# Side-chain edits in a minibinder against UPF0342 protein GX532_01655

The binder covered a mostly helical surface of the Bacillota protein GX532_01655, where aromatic and aliphatic side chains lay among glutamines and charged residues. The binder itself was a helical miniprotein of 73 residues.

Target sequence: MIYDQAHKLARAIRASSEYRDLKAAQKQLEKNEESQKVLHDFQAKQFEIQTLQMLGQEVSLEKKEEFEKMSEVLQFHPTVQDYLQAEYRMIKIMGDIQKIITDALGLDRFEVEE

Starting binder: SPPLSRVGRRFVALTYLDLVRRVLRLKREGGPQEEIDEVRAAFAFYFSEYEKSASEEEMRTARRLAAVAFADD

Co-folded model of the target and the binder:
Amino acid sequence: MIYDQAHKLARAIRASSEYRDLKAAQKQLEKNEESQKVLHDFQAKQFEIQTLQMLGQEVSLEKKEEFEKMSEVLQFHPTVQDYLQAEYRMIKIMGDIQKIITDALGLDRFEVEE
Amino acid sequence: SPPLSRVGRRFVALTYLDLVRRVLRLKREGGPQEEIDEVRAAFAFYFSEYEKSASEEEMRTARRLAAVAFADD
Repeated sequence: MIYDQAHKLARAIRASSEYRDLKAAQKQLEKNEESQKVLHDFQAKQFEIQTLQMLGQEVSLEKKEEFEKMSEVLQFHPTVQDYLQAEYRMIKIMGDIQKIITDALGLDRFEVEE
Repeated sequence: SPPLSRVGRRFVALTYLDLVRRVLRLKREGGPQEEIDEVRAAFAFYFSEYEKSASEEEMRTARRLAAVAFADD
């Protein structure tokens, strides 16, 4: 019963425009190794900055400037831009599904501050 | 289990960032140890899935988060 519903959900996700767009963006990205490196470096730096901010640590001016330069490079890599948009939409769906499940089970988070 | 795709690693990374924030908040507010332990167990699961396919650069940041999650025991 539960696993039948989980498989139905997986099929619905695979049929979604979000999944289709992600797969299409991945296929285009695979054609250009430079774009793949740009994506990798951008996301690694983004994650590092997000981590510092979450830990309450200051992000140095040097690191902010480096990220800004990486962000500017994206304008020359439309396949990376498309992939990032498709990835964001897919991650949002996954997060929304997680929230639906946790809300239904009463696994509420403690009160939000920040 | 199989290695995570790029989007899978991204989702897992964002999830365990949130779990570390929850551990730190619970500790700051004096939350029950049982809840802290539950959040740490969830973090450990996501961290183990992430490390199966993460690059060395990705792991460097992830290890920093792991150290924070477990350092204040």

All structures and binding outcomes here were computed, not measured. Each trial edited the baseline, meaning the best binder so far, and was compared with it.

1. R10D/Y50E was predicted to diminish binding sharply. On the binder's first helix, R10 had hydrogen-bonded to target Q46, formed a salt bridge with E87 and packed against I91. Binder Y50, on the second helix, only grazed target F47. The variant could not be placed reliably. An aspartate facing target E87 would plausibly be repelled, but either edit could have contributed.

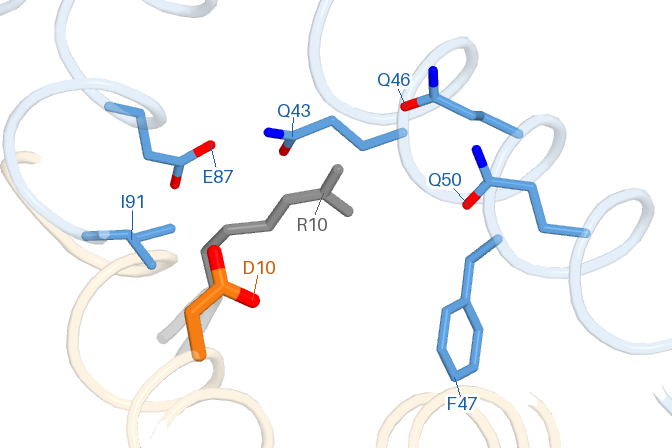
R10D near target Q46, E87 and I91, with the old side chain gray, the new one orange and the target's residues blue. The close-ups each come from a single predicted structure, whose polar contacts are dashed; the description keeps to bonds found in a majority of the models.

2. R10F came out far behind in the prediction. Again no trustworthy binding arrangement emerged. Phenylalanine kept a large side chain but could offer neither a hydrogen bond to target Q46 nor a charge to pair with E87, suggesting that bulk alone could not replace arginine.

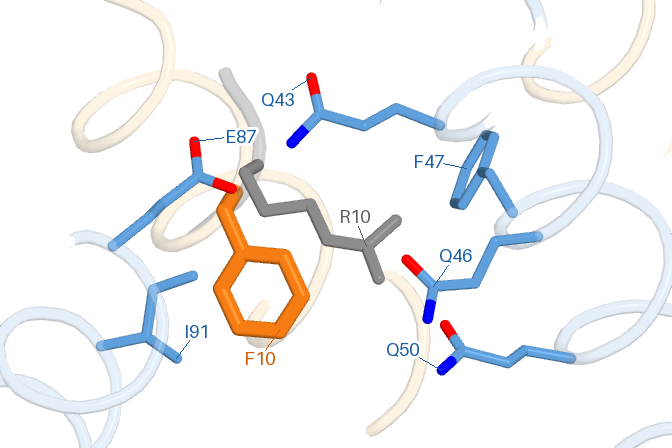
R10F with target Q46, E87 and I91.

3. L26F underperformed in silico. Binder L26, late in the first helix, had rested against F110 in a target loop. Two aromatic rings can pack well, but the variant's placement was uncertain, so the contacts did not explain the loss.

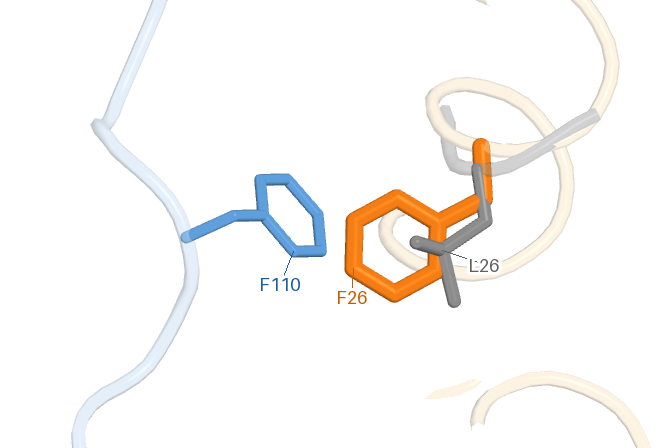
L26F beside target F110, with the variant laid onto the earlier design's pose.

4. R6L/E58Q was predicted to be strongly deleterious. Binder R6, early in the first helix, had packed against target L39 and Y83, while binder E58, on the third helix, hardly reached target F47. Leucine might seem suited to such hydrophobic neighbors, yet no dependable complex resulted, and the two edits could not be separated.

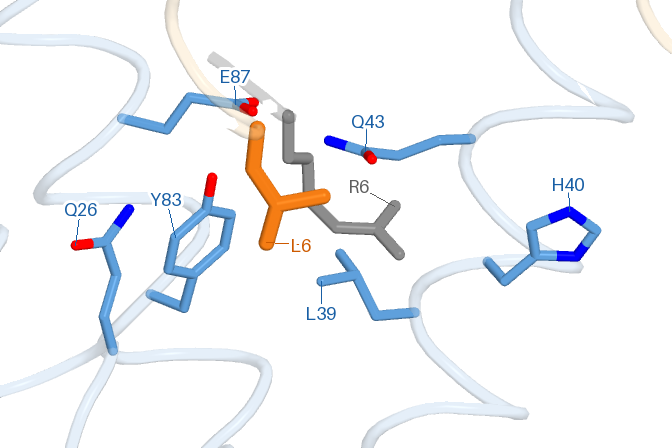
R6L with target L39, Q43, Y83 and E87.

5. R22E was predicted to boost binding. Binder R22, on the first helix, had sat near the like charge of target R109. Glutamate only brushed R109, so relief of repulsion was a likelier explanation than a new salt bridge. Binder R10 also gained a hydrogen bond to target Q50, binder L17 traded target F47 for Q50, and binder L19 met target F110. R22E entered the baseline.

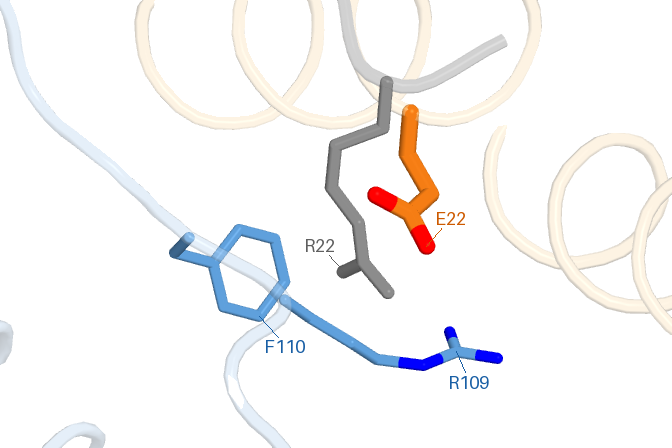
R22E with target R109 and F110.

6. With S55T/L65M, the design was predicted to bind much worse. Binder S55, in a loop, had hydrogen-bonded to target H40, and binder L65, on the third helix, had packed on target F47 and T51. Both edits were chemically mild, but the position of the binder became uncertain. Either threonine's extra methyl or methionine's longer chain might have disturbed a close fit.

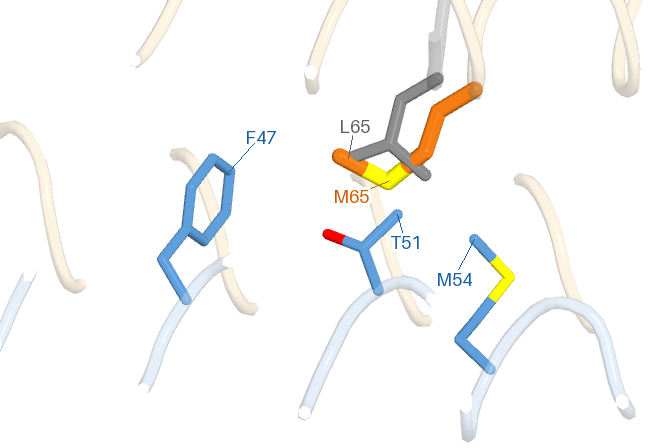
L65M with target F47, T51 and M54.

7. L17I outperformed the baseline by a wide margin in silico. Midway along the binder's first helix, leucine had packed against target Q50, T51 and M54. Isoleucine kept Q50 and M54 but reached F47 in place of T51. The two side chains are equal in size, so branching nearer the backbone probably suited this largely hydrophobic patch better. The edit was carried forward.

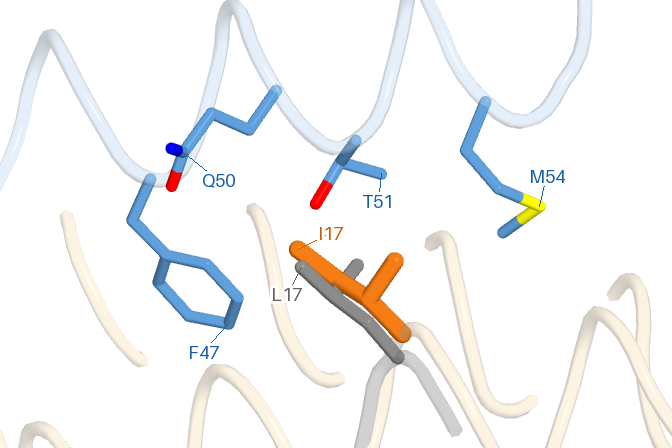
L17I with target F47, Q50, T51 and M54.

8. E57N came out behind in the prediction. On the third helix, binder E57 had packed on target A44 and formed a salt bridge with K45, although it also lay near the negative E48. The shorter, neutral asparagine made only faint contact with A44. The lost pairing and packing apparently outweighed any relief from repulsion.

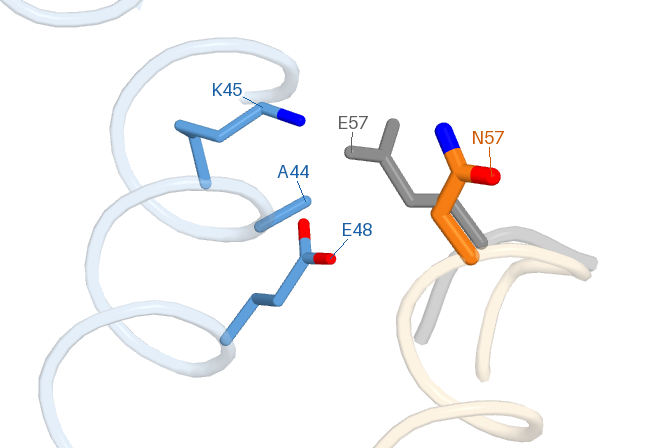
E57N with target A44, K45 and E48.

9. For T61V/A62Q, the predicted effect was strongly deleterious. Binder T61, on the third helix, had lain against target F47, E48 and T51, while its neighbor A62 scarcely met F47. The variant found no convincing position on the target. Losing threonine's hydroxyl or crowding the alanine site could each have been responsible.

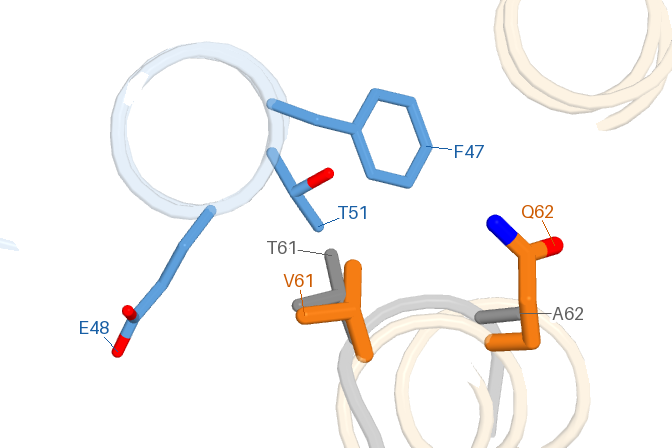
T61V/A62Q with target F47, E48 and T51.

10. R6N/L14N was predicted to be roughly neutral. At binder position 6, packing against target L39 and Y83 gave way to hydrogen bonds with Q43, Y83 and E87. Binder L14, also on the first helix, had packed on target I91, whereas asparagine only skimmed I91 and Q50. New polar contacts may have offset lost packing, or both edits may have mattered little. The baseline stayed as it was.

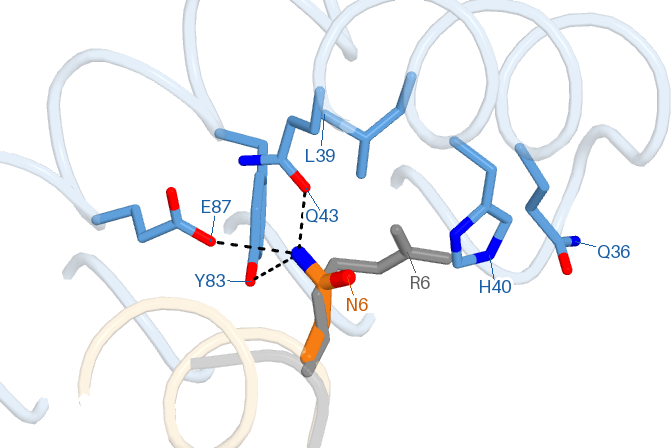
R6N with target L39, Q43, Y83 and E87.

11. A13M underperformed badly in silico. Like the alanine before it, methionine on the binder's first helix packed against target F47. However, binder R10 lost its hydrogen bond to target Q50, and binder E58 lost its packing on target A44. The larger side chain may have wedged the partners apart where only a methyl group fitted.

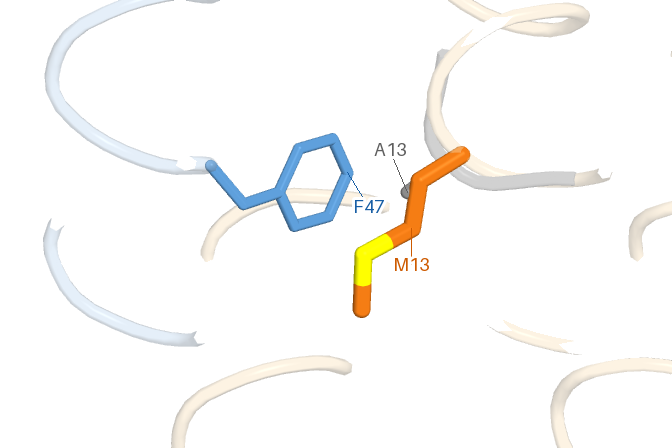
A13M beside target F47.

12. L65F/V68E was predicted to diminish binding greatly. Along the binder's third helix, L65 had covered target F47 and T51, and V68 had covered target L55. No reliable complex was obtained. A bulky ring could have crowded the first site, and a carboxylate would be a poor partner for leucine at the second, but neither edit was tested alone.

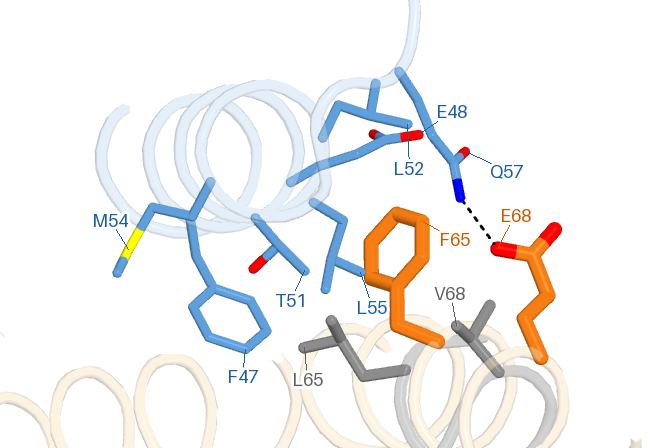
L65F/V68E with target F47, T51 and L55.

13. I17A fell far behind in the prediction. Isoleucine had spanned target F47, Q50 and M54, while alanine barely reached M54, probably leaving the patch underfilled. Binder V7 also lost target I91, binder R10 its hydrogen bond to target Q50, and binder E58 its contact with target A44. Binder L65 gained target L55, and binder R25 moved against the like-charged target R109.

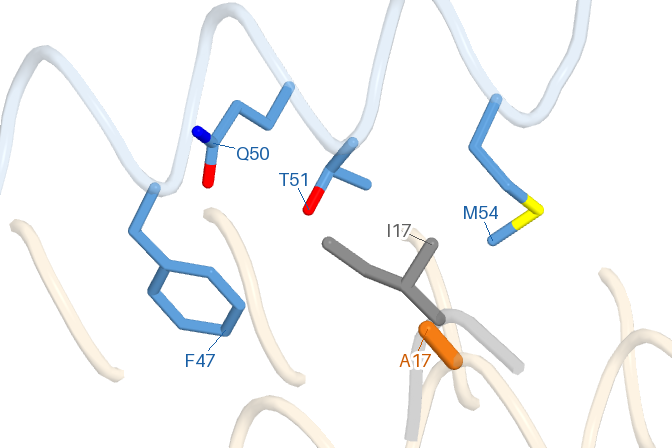
I17A with target F47, Q50 and M54.

14. T15V/V20G was predicted to bind much worse than the baseline. Both sites lay on the binder's first helix, where T15 had no consistent target contact and V20 packed on target M54. The variant's placement was unreliable. Glycine removes a side chain and tends to destabilize helices, making V20G the likelier cause, though T15V could not be excluded.

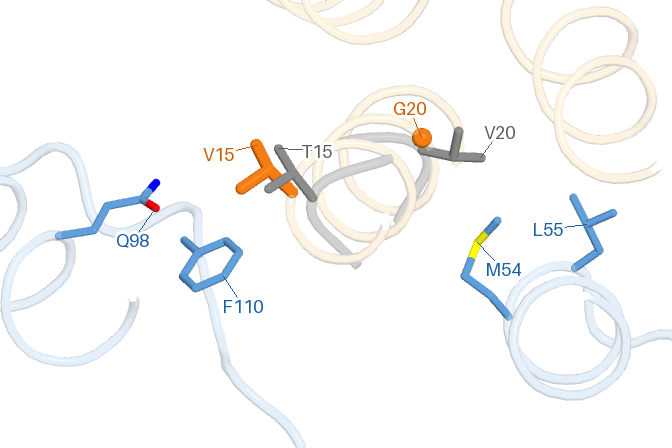
T15V/V20G with target M54, L55, Q98 and F110.

15. V7N/L24I came out far behind in silico. On the first helix, binder V7 had nestled against target L22, E87 and I91, whereas asparagine hydrogen-bonded to Q26 and Y83. Binder position 24 grazed target M54 and L55 with either side chain. Binder R10 gained a salt bridge to target E87 but lost its Q50 bond and I91 packing, and binder F11 lost target M94. The new polar contacts seemed a poor exchange for the packing, although V7N was not tested alone.

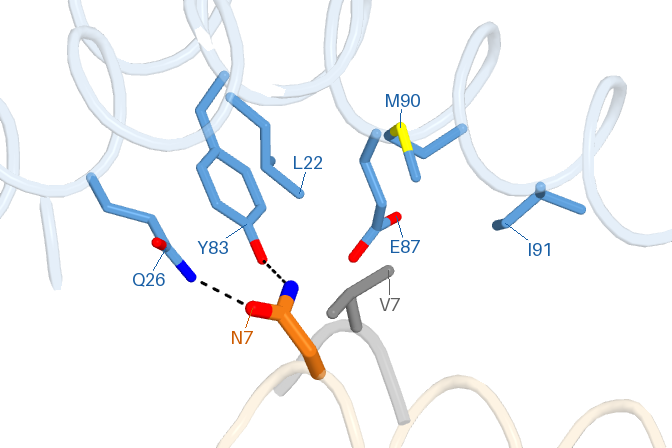
V7N with target L22, Q26, Y83, E87 and I91.

16. Y16L/F47Y was predicted to be strongly beneficial. Binder Y16, on the first helix, had only brushed target F47, and leucine made no steady target contact. Neither did the binder's own residue 47, on the second helix, before or after its edit. Elsewhere, binder Y50 now packed on target F47 and binder E58 on target H40, while binder E57 neared the like-charged target D41. The gain was probably indirect, perhaps through repacking within the binder, and neither edit could be credited alone. Both joined the baseline.

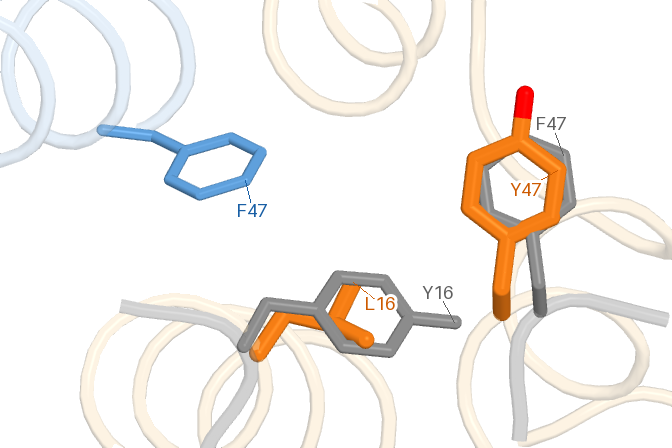
Y16L/F47Y near target F47.

17. R21E made little difference to predicted binding. Arginine and glutamate at this first-helix position both packed on target M54, suggesting that the contact relied on the hydrocarbon part of the side chain more than on its charge. The baseline kept R21.

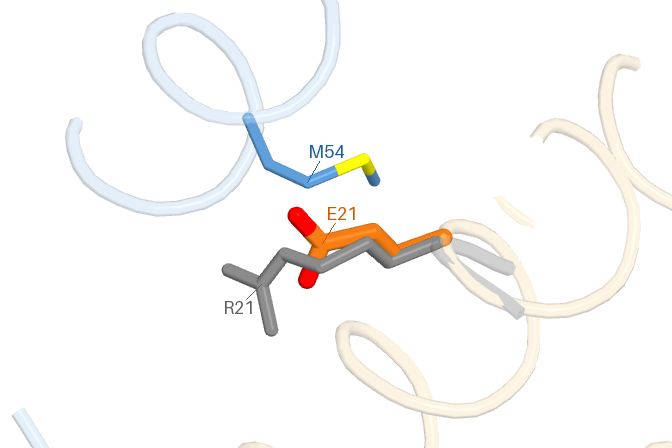
R21E beside target M54.

18. I17K was predicted to bind worse. Lysine still packed on target F47 and M54, and it hydrogen-bonded to Q50. Binder R10 lost its own Q50 bond and its packing on target Q46, and binder F11 lost target I91. A new hydrogen bond from binder R6 to target Q43 and a salt bridge from binder R10 to target E87 did not compensate. Lysine's flexible chain probably filled the patch only partly as well as isoleucine.

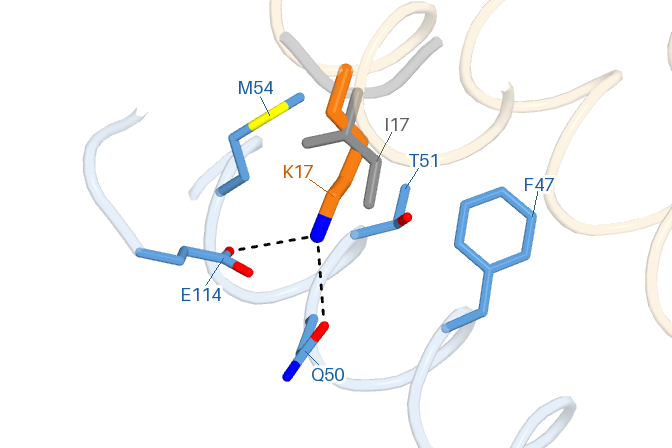
I17K with target F47, Q50 and M54.

The best design was the one from trial 16. It carried Y16L/L17I/R22E/F47Y and was predicted to bind far better than the starting binder, with a confidently modelled interface.

Final binder: SPPLSRVGRRFVALTLIDLVREVLRLKREGGPQEEIDEVRAAFAFYYSEYEKSASEEEMRTARRLAAVAFADD

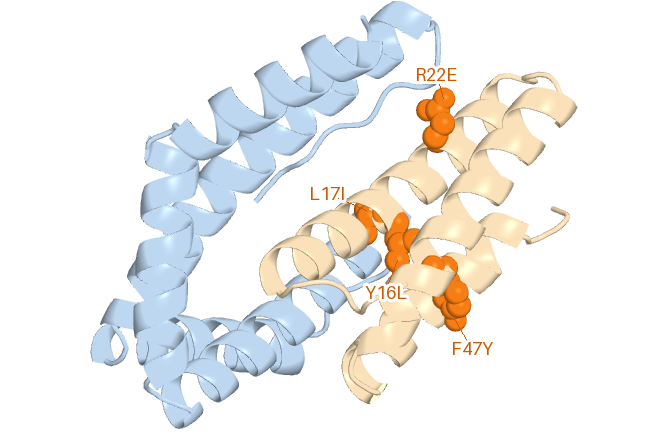
The final complex, with the target pale blue, the binder pale orange and side chains that differ from the start as orange spheres.

The predictions favored a close fit around target F47, T51, M54 and L55. Binder position 17 did best with isoleucine, ahead of leucine, lysine and alanine, and position 13 preferred a small alanine to methionine. Binder V20, T61, L65 and V68 completed this surface and looked worth keeping, although they were changed only in paired edits. Binder Y16L/F47Y helped as a pair without steady target contact.

Around target I91, the predictions favored hydrophobic packing from binder V7 and F11, and arginine at binder position 10, hydrogen-bonding to target Q46 and Q50. The Q50 bond appeared with one predicted gain and vanished in several losses. Acidic side chains were favored at binder position 57, near target K45, and at position 22, near target R109, while position 21 tolerated either charge. The changes to avoid, on these predictions, were extra bulk at binder position 13, a small or charged side chain at 17, loss of the arginine at 10, and a positive charge facing target R109.